Interviewer: A lone tryptophan sits amid charged and hydrophobic side chains on a helical face of our target, the bacterial small ribosomal subunit protein bS20. The binder is an antibody Fv.

The target sequence is: MATHKSALKRHRQNLKRRERNRQVKGGIRKGAKRVRMAVEAGDIELAQEWLAITIKRLDKAAEKGVIHKNNAARRKSRLTRLVNQAAAAQAQ

The starting design is: VH: QVQLVESGGGVVRPGRSLRLSCAASGFSLADRTMNWVRQAPGKGLEWVAYINYDGSEKYYRDSVKGRFTISRDDSKNTLYLQMNSLRTEDTAVYYCAHSRIHYIGRGELAFTLNVWGLGTTVTVSS VL: DIVMTQSPLSLSVTPGEPASISCRSSQSLVNSYGTNLLDWYLQKPGHSPQLLIYLAANRFSGVPDRFSGSGSGTEYTLKISRVEAEDVGVYYCMQTFEWPWTFGQGTKLEIK

How should we read the comparisons?

Designer: Structures and outcomes alike are computed, so experiments might show something different. Each mutant is compared with the parent, the best design so far. Binder residues carry VH or VL and are numbered sequentially along each chain, without an antibody numbering scheme.

Interviewer: Is binding lower or higher after VH T33N?

Designer: Lower, the prediction says. VH T33, in CDR-H1, has no steady target contact, and the mutant cannot be placed reliably, so contacts don't explain the drop.

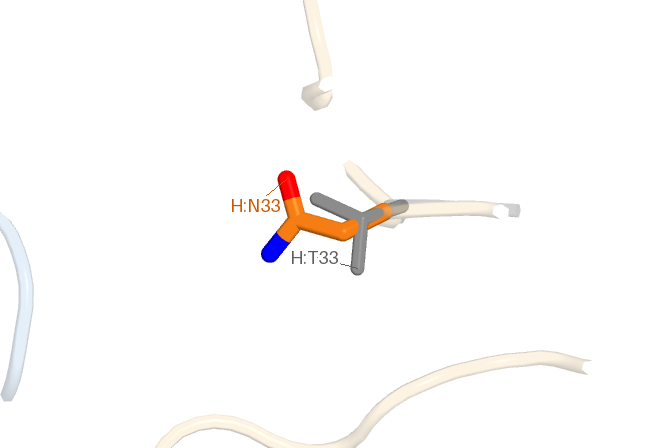
VH T33N is shown with the old side chain gray and the new one orange, while target residues, blue in close-ups, are too distant to draw. Throughout, dashed lines are the polar contacts of just the one model drawn; the text goes by what most predictions agree on, which may be fewer bonds.

Interviewer: Does VH D31F reduce affinity?

Designer: No, predicted affinity rises, and this becomes the parent. The CDR-H1 aspartate lies against target R34 and W50, forming a salt bridge with R34. Phenylalanine gives up the bridge, keeps the packing and a backbone hydrogen bond to W50, and reaches target L46. Either the added packing or the removal of charge could help.

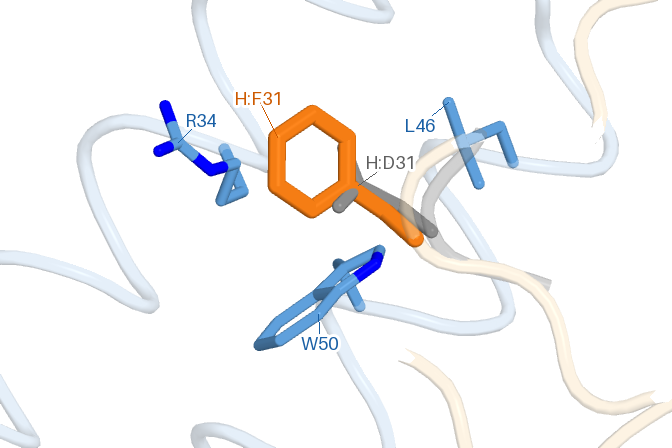
VH D31F is shown with target R34, L46 and W50.

Interviewer: Would VH Y103R bind better or worse than the parent?

Designer: Far worse, as modelled. This CDR-H3 tyrosine rests on target A52 and I55 and hydrogen-bonds to target D59. With arginine, no dependable pose emerges. A flexible, charged chain may be a poor substitute for a ring with a polar tip.

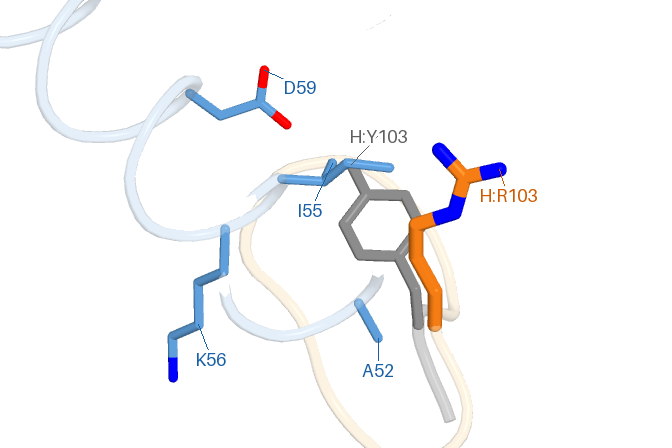
VH Y103R is shown with target A52, I55, K56 and D59.

Interviewer: Is binding lower or higher after VH H102R?

Designer: Predicted binding is higher, so the change is kept. Both side chains only graze target A52. Further along CDR-H3, VH G107 gains a backbone hydrogen bond to target D59, so the benefit may come indirectly, through the way the loop sits.

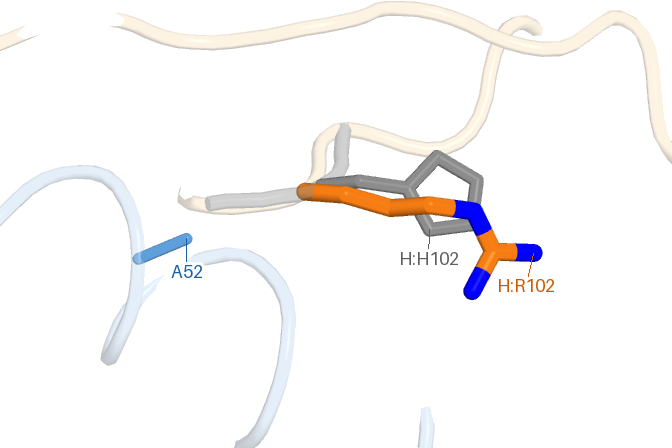
VH H102R is shown with target A52.

Interviewer: Does VH R100H + VH L109W reduce affinity?

Designer: Yes, computed affinity falls sharply, and the parent stays. In CDR-H3, VH R100 touches target E45 and E49 and hydrogen-bonds to Q48, while VH L109 nestles against target A52, I53 and K56. The mutant has no trustworthy pose, and this pair alone cannot tell us which change is responsible.

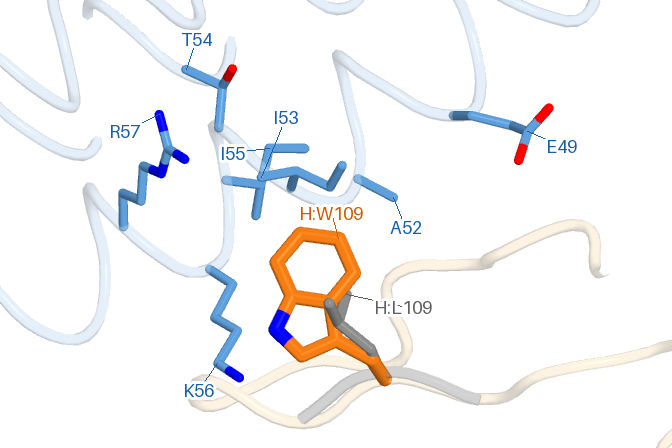
VH L109W is laid onto the parent's pose, with target residues including A52, I53 and K56.

Interviewer: Would VH R100H alone bind better or worse?

Designer: Far better, by prediction, and it is carried forward. Histidine still lies against target E45 and E49, but hydrogen-bonds to E45 in place of Q48. VH Y103 gains contact with target K56, while VH G107 loses its bond to target D59. The shorter side chain may fit this acidic patch more neatly. This also points to VH L109W as the trouble in the pair.

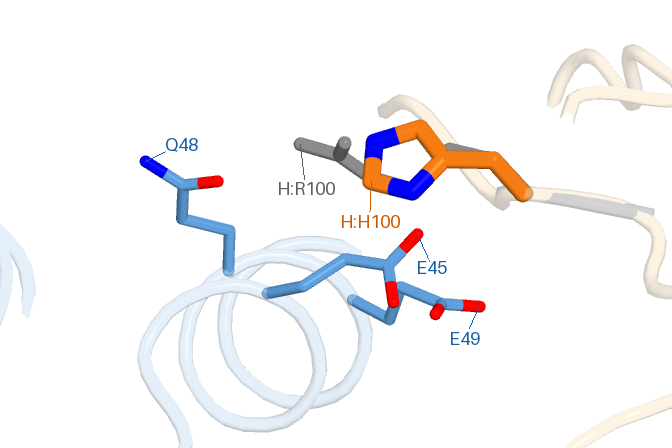
VH R100H is shown with target E45, Q48 and E49.

Interviewer: Is binding lower or higher after VH Y103R + VH T112H?

Designer: Much lower in the model. Arginine forms a salt bridge with target D59 and stays on A52 and I55, but leaves K56 and approaches the target's positive K76. VH position 112 makes no steady contact either way. VH H100 trades packing on target E45 for a hydrogen bond to E49, which loses its salt bridge with VH R32 and its bond to the VH I101 backbone. The disturbance seems to spread, though neither change is isolated here.

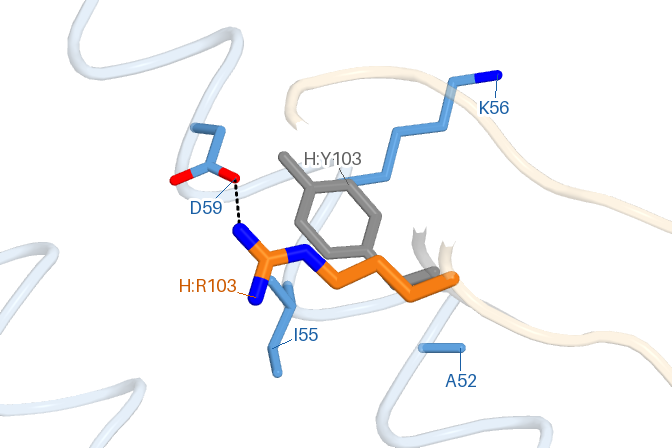
VH Y103R is shown beside target A52, I55, K56 and D59.

Interviewer: Does VH F31L + VH Y103R reduce affinity?

Designer: Yes, affinity is expected to decrease. Leucine preserves the phenylalanine's contacts, whereas arginine keeps target A52 and I55 but loses K56 and the bond to D59. Elsewhere, VH R106 meets target D59, and VH Y53 leaves target I53. The change at VH position 103 looks the likelier cause, but that is an inference.

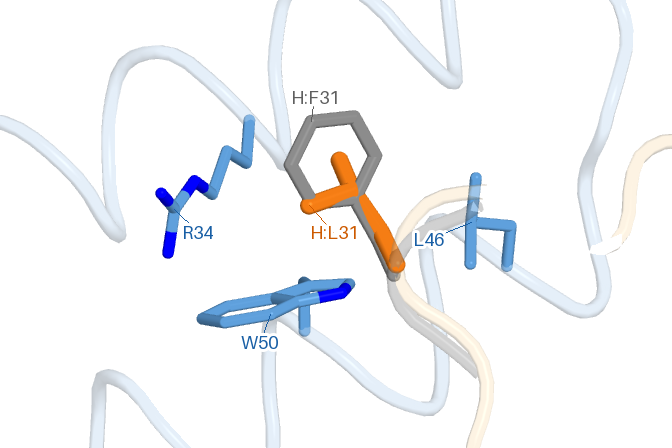
VH F31L is shown with target R34, L46 and W50.

Interviewer: Would VH L109F bind better or worse than the parent?

Designer: Far worse, according to the prediction. Leucine fits against target A52, I53 and K56, and the phenylalanine mutant cannot be positioned with confidence. There may be too little room for a rigid ring against the helix.

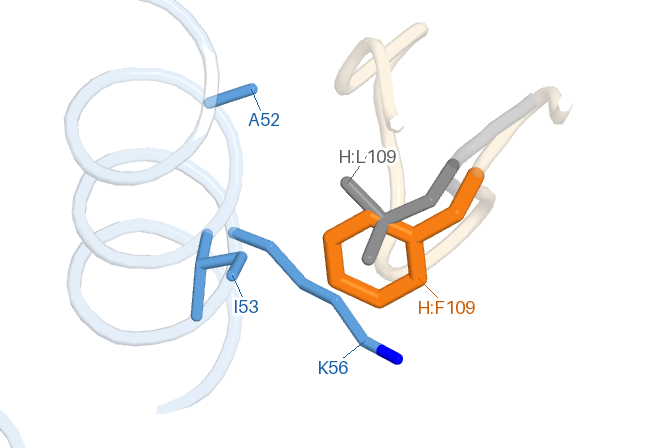
VH L109F is laid onto the parent's pose, with target A52, I53 and K56.

Interviewer: Is binding lower or higher after VH F111E + VL Y33S?

Designer: Higher, as computed, and both changes join the parent. Neither position, in CDR-H3 and CDR-L1 respectively, touches the target consistently before or after. The contacts offer no explanation, and neither change can take the credit alone.

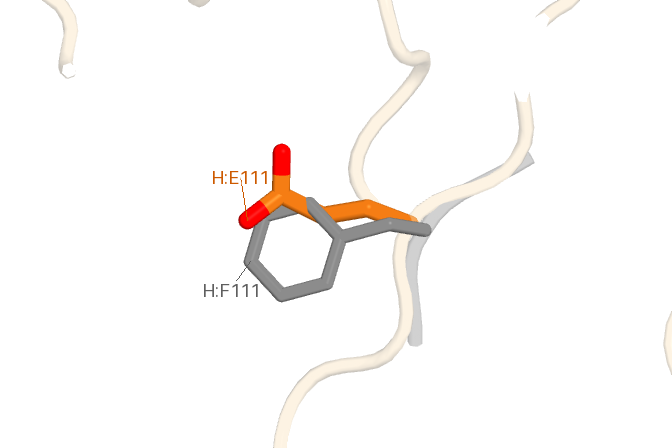
VH F111E is shown with no target residue near enough to draw.

Interviewer: Does VH R32M reduce affinity?

Designer: Yes, predicted affinity drops steeply. This CDR-H1 arginine forms salt bridges with target D43, E45 and E49 and leans on L46. Methionine keeps only the L46 contact, although VH H100 gains a hydrogen bond to target E49. The acidic cluster appears to need a positive partner here.

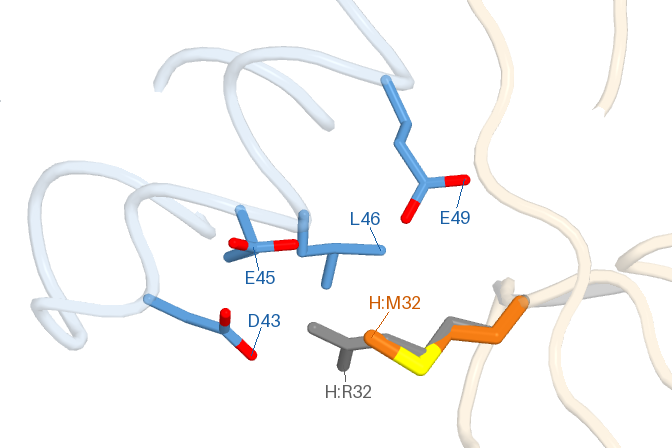
VH R32M is shown with target D43, E45, L46 and E49.

Interviewer: Would VH L109W alone bind better or worse?

Designer: Far worse in the model. Where leucine sits against target A52, I53 and K56, tryptophan yields no reliable arrangement. Both aromatic replacements fare badly, which supports a limit on size or shape.

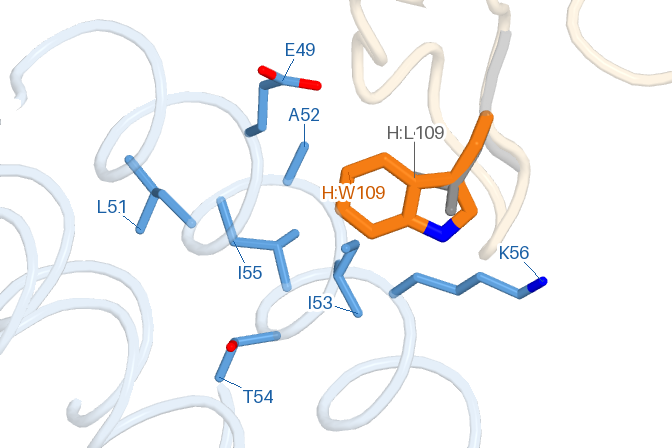
VH L109W is overlaid on the parent's pose, with target residues including E49, A52, I53 and K56.

Interviewer: Is binding lower or higher with VH Y103R alone on the current parent?

Designer: Lower, by prediction. Arginine retains target A52 and I55 but loses the contact with K56 and the hydrogen bond to D59. Tyrosine seems better able to serve the hydrophobic and polar parts of this patch together.

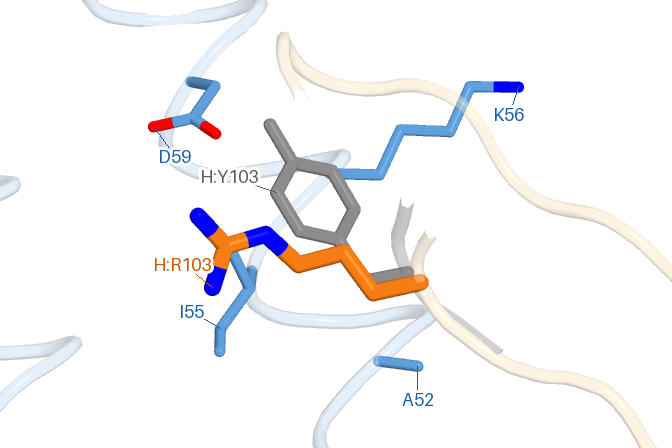
VH Y103R is shown among target A52, I55, K56 and D59.

Interviewer: Does VH F31N reduce affinity?

Designer: No, modelled affinity seems steady, and the parent keeps phenylalanine. Asparagine preserves the packing on target R34 and W50 and the backbone bond to W50. It adds a hydrogen bond to R34 and touches L46, which phenylalanine no longer does in this parent. A ring therefore seems unnecessary, and the earlier gain may owe more to removing aspartate's charge.

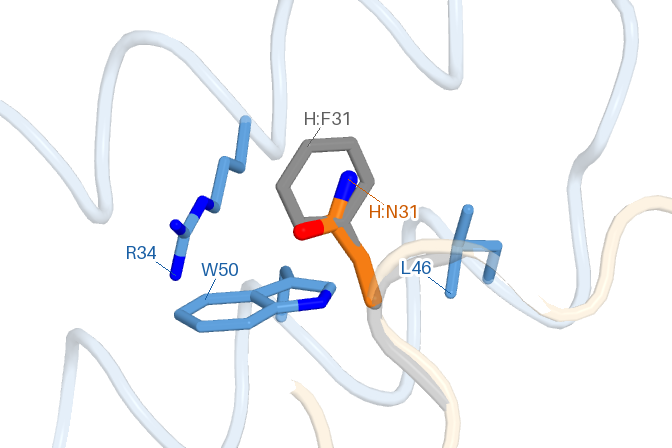
VH F31N is shown with target R34, L46 and W50.

Interviewer: Would VH F31D + VH H98R bind better or worse?

Designer: Much worse, as predicted by the model. Aspartate restores the salt bridge with target R34, but the backbone bond to W50 goes. In CDR-H3, arginine exchanges histidine's hydrogen bond to target E49 for a salt bridge with E45. Target E49 also loses its bond to the VH I101 backbone and gains one from VH H100. The blame cannot be divided, but extra salt bridges evidently guarantee nothing.

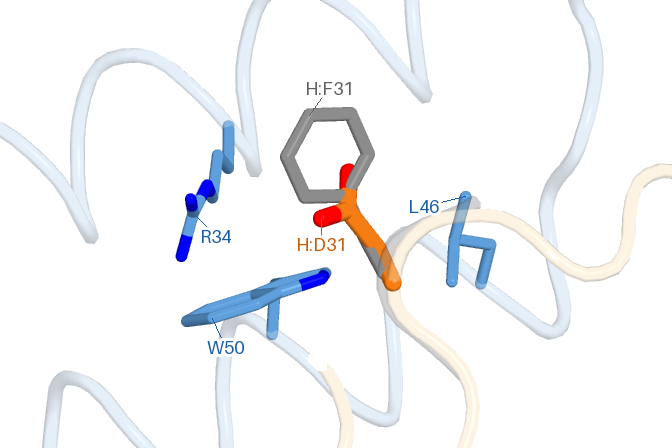
VH F31D is shown with target R34, L46 and W50.

Interviewer: Is binding lower or higher after VH H100R + VH I101L?

Designer: Computed binding is far lower. Arginine replaces histidine's hydrogen bond and packing at target E45 with a salt bridge, bonds to Q48 and stays against E49. Leucine keeps isoleucine's backbone bond to target E49 and its contact with I53, but no longer packs against E49. The earlier single change at VH position 100 suggests that losing histidine is costly, while leucine's share is unknown.

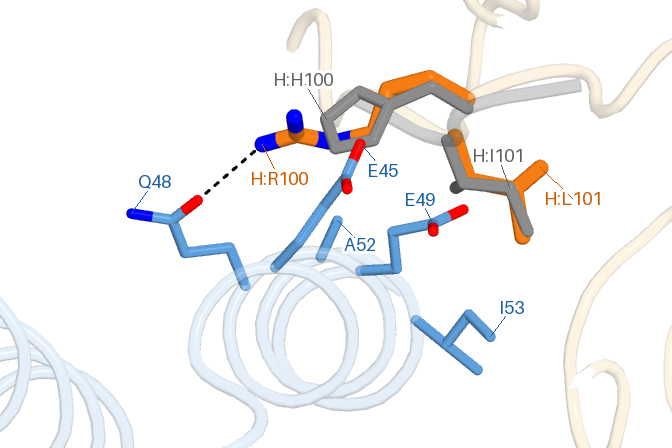
VH H100R + VH I101L is shown with target E45, Q48, E49, A52 and I53.

Interviewer: Which design ranks best overall?

Designer: The one carrying VH D31F + VH R100H + VH H102R + VH F111E + VL Y33S. It is predicted to bind far better than the start, with a confidently modelled interface.

Its sequence is: VH: QVQLVESGGGVVRPGRSLRLSCAASGFSLAFRTMNWVRQAPGKGLEWVAYINYDGSEKYYRDSVKGRFTISRDDSKNTLYLQMNSLRTEDTAVYYCAHSHIRYIGRGELAETLNVWGLGTTVTVSS VL: DIVMTQSPLSLSVTPGEPASISCRSSQSLVNSSGTNLLDWYLQKPGHSPQLLIYLAANRFSGVPDRFSGSGSGTEYTLKISRVEAEDVGVYYCMQTFEWPWTFGQGTKLEIK

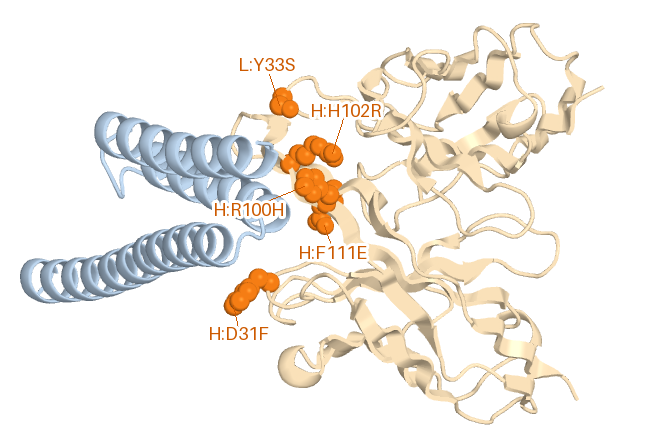
The whole final complex is shown with the target pale blue, the binder pale orange and side chains that differ from the start as orange spheres.

Interviewer: What does this target want from a binder?

Designer: The predictions favor an interface carried by VH. At the target's acidic patch of D43, E45 and E49, they favor positive VH R32, with hydrogen bonds from VH H98, VH H100, VH N114 and the VH I101 backbone. Beside target R34 and W50, they favor an uncharged residue at VH position 31, either phenylalanine or asparagine.

Along the helix, VH Y53 covers target W50 and I53 and bonds to R57, though no mutant tests it. VH I101 and VH L109 supply aliphatic packing around target I53, and VH Y103 lays its ring on target A52, I55 and K56 while bonding to D59.

The predictions argue against methionine at VH position 32, asparagine at VH 33, arginine at VH 100 or 103, and bulky aromatics at VH 109. Even beside the target's acidic residues, they seem to reward positive charge only where the side chain also fits.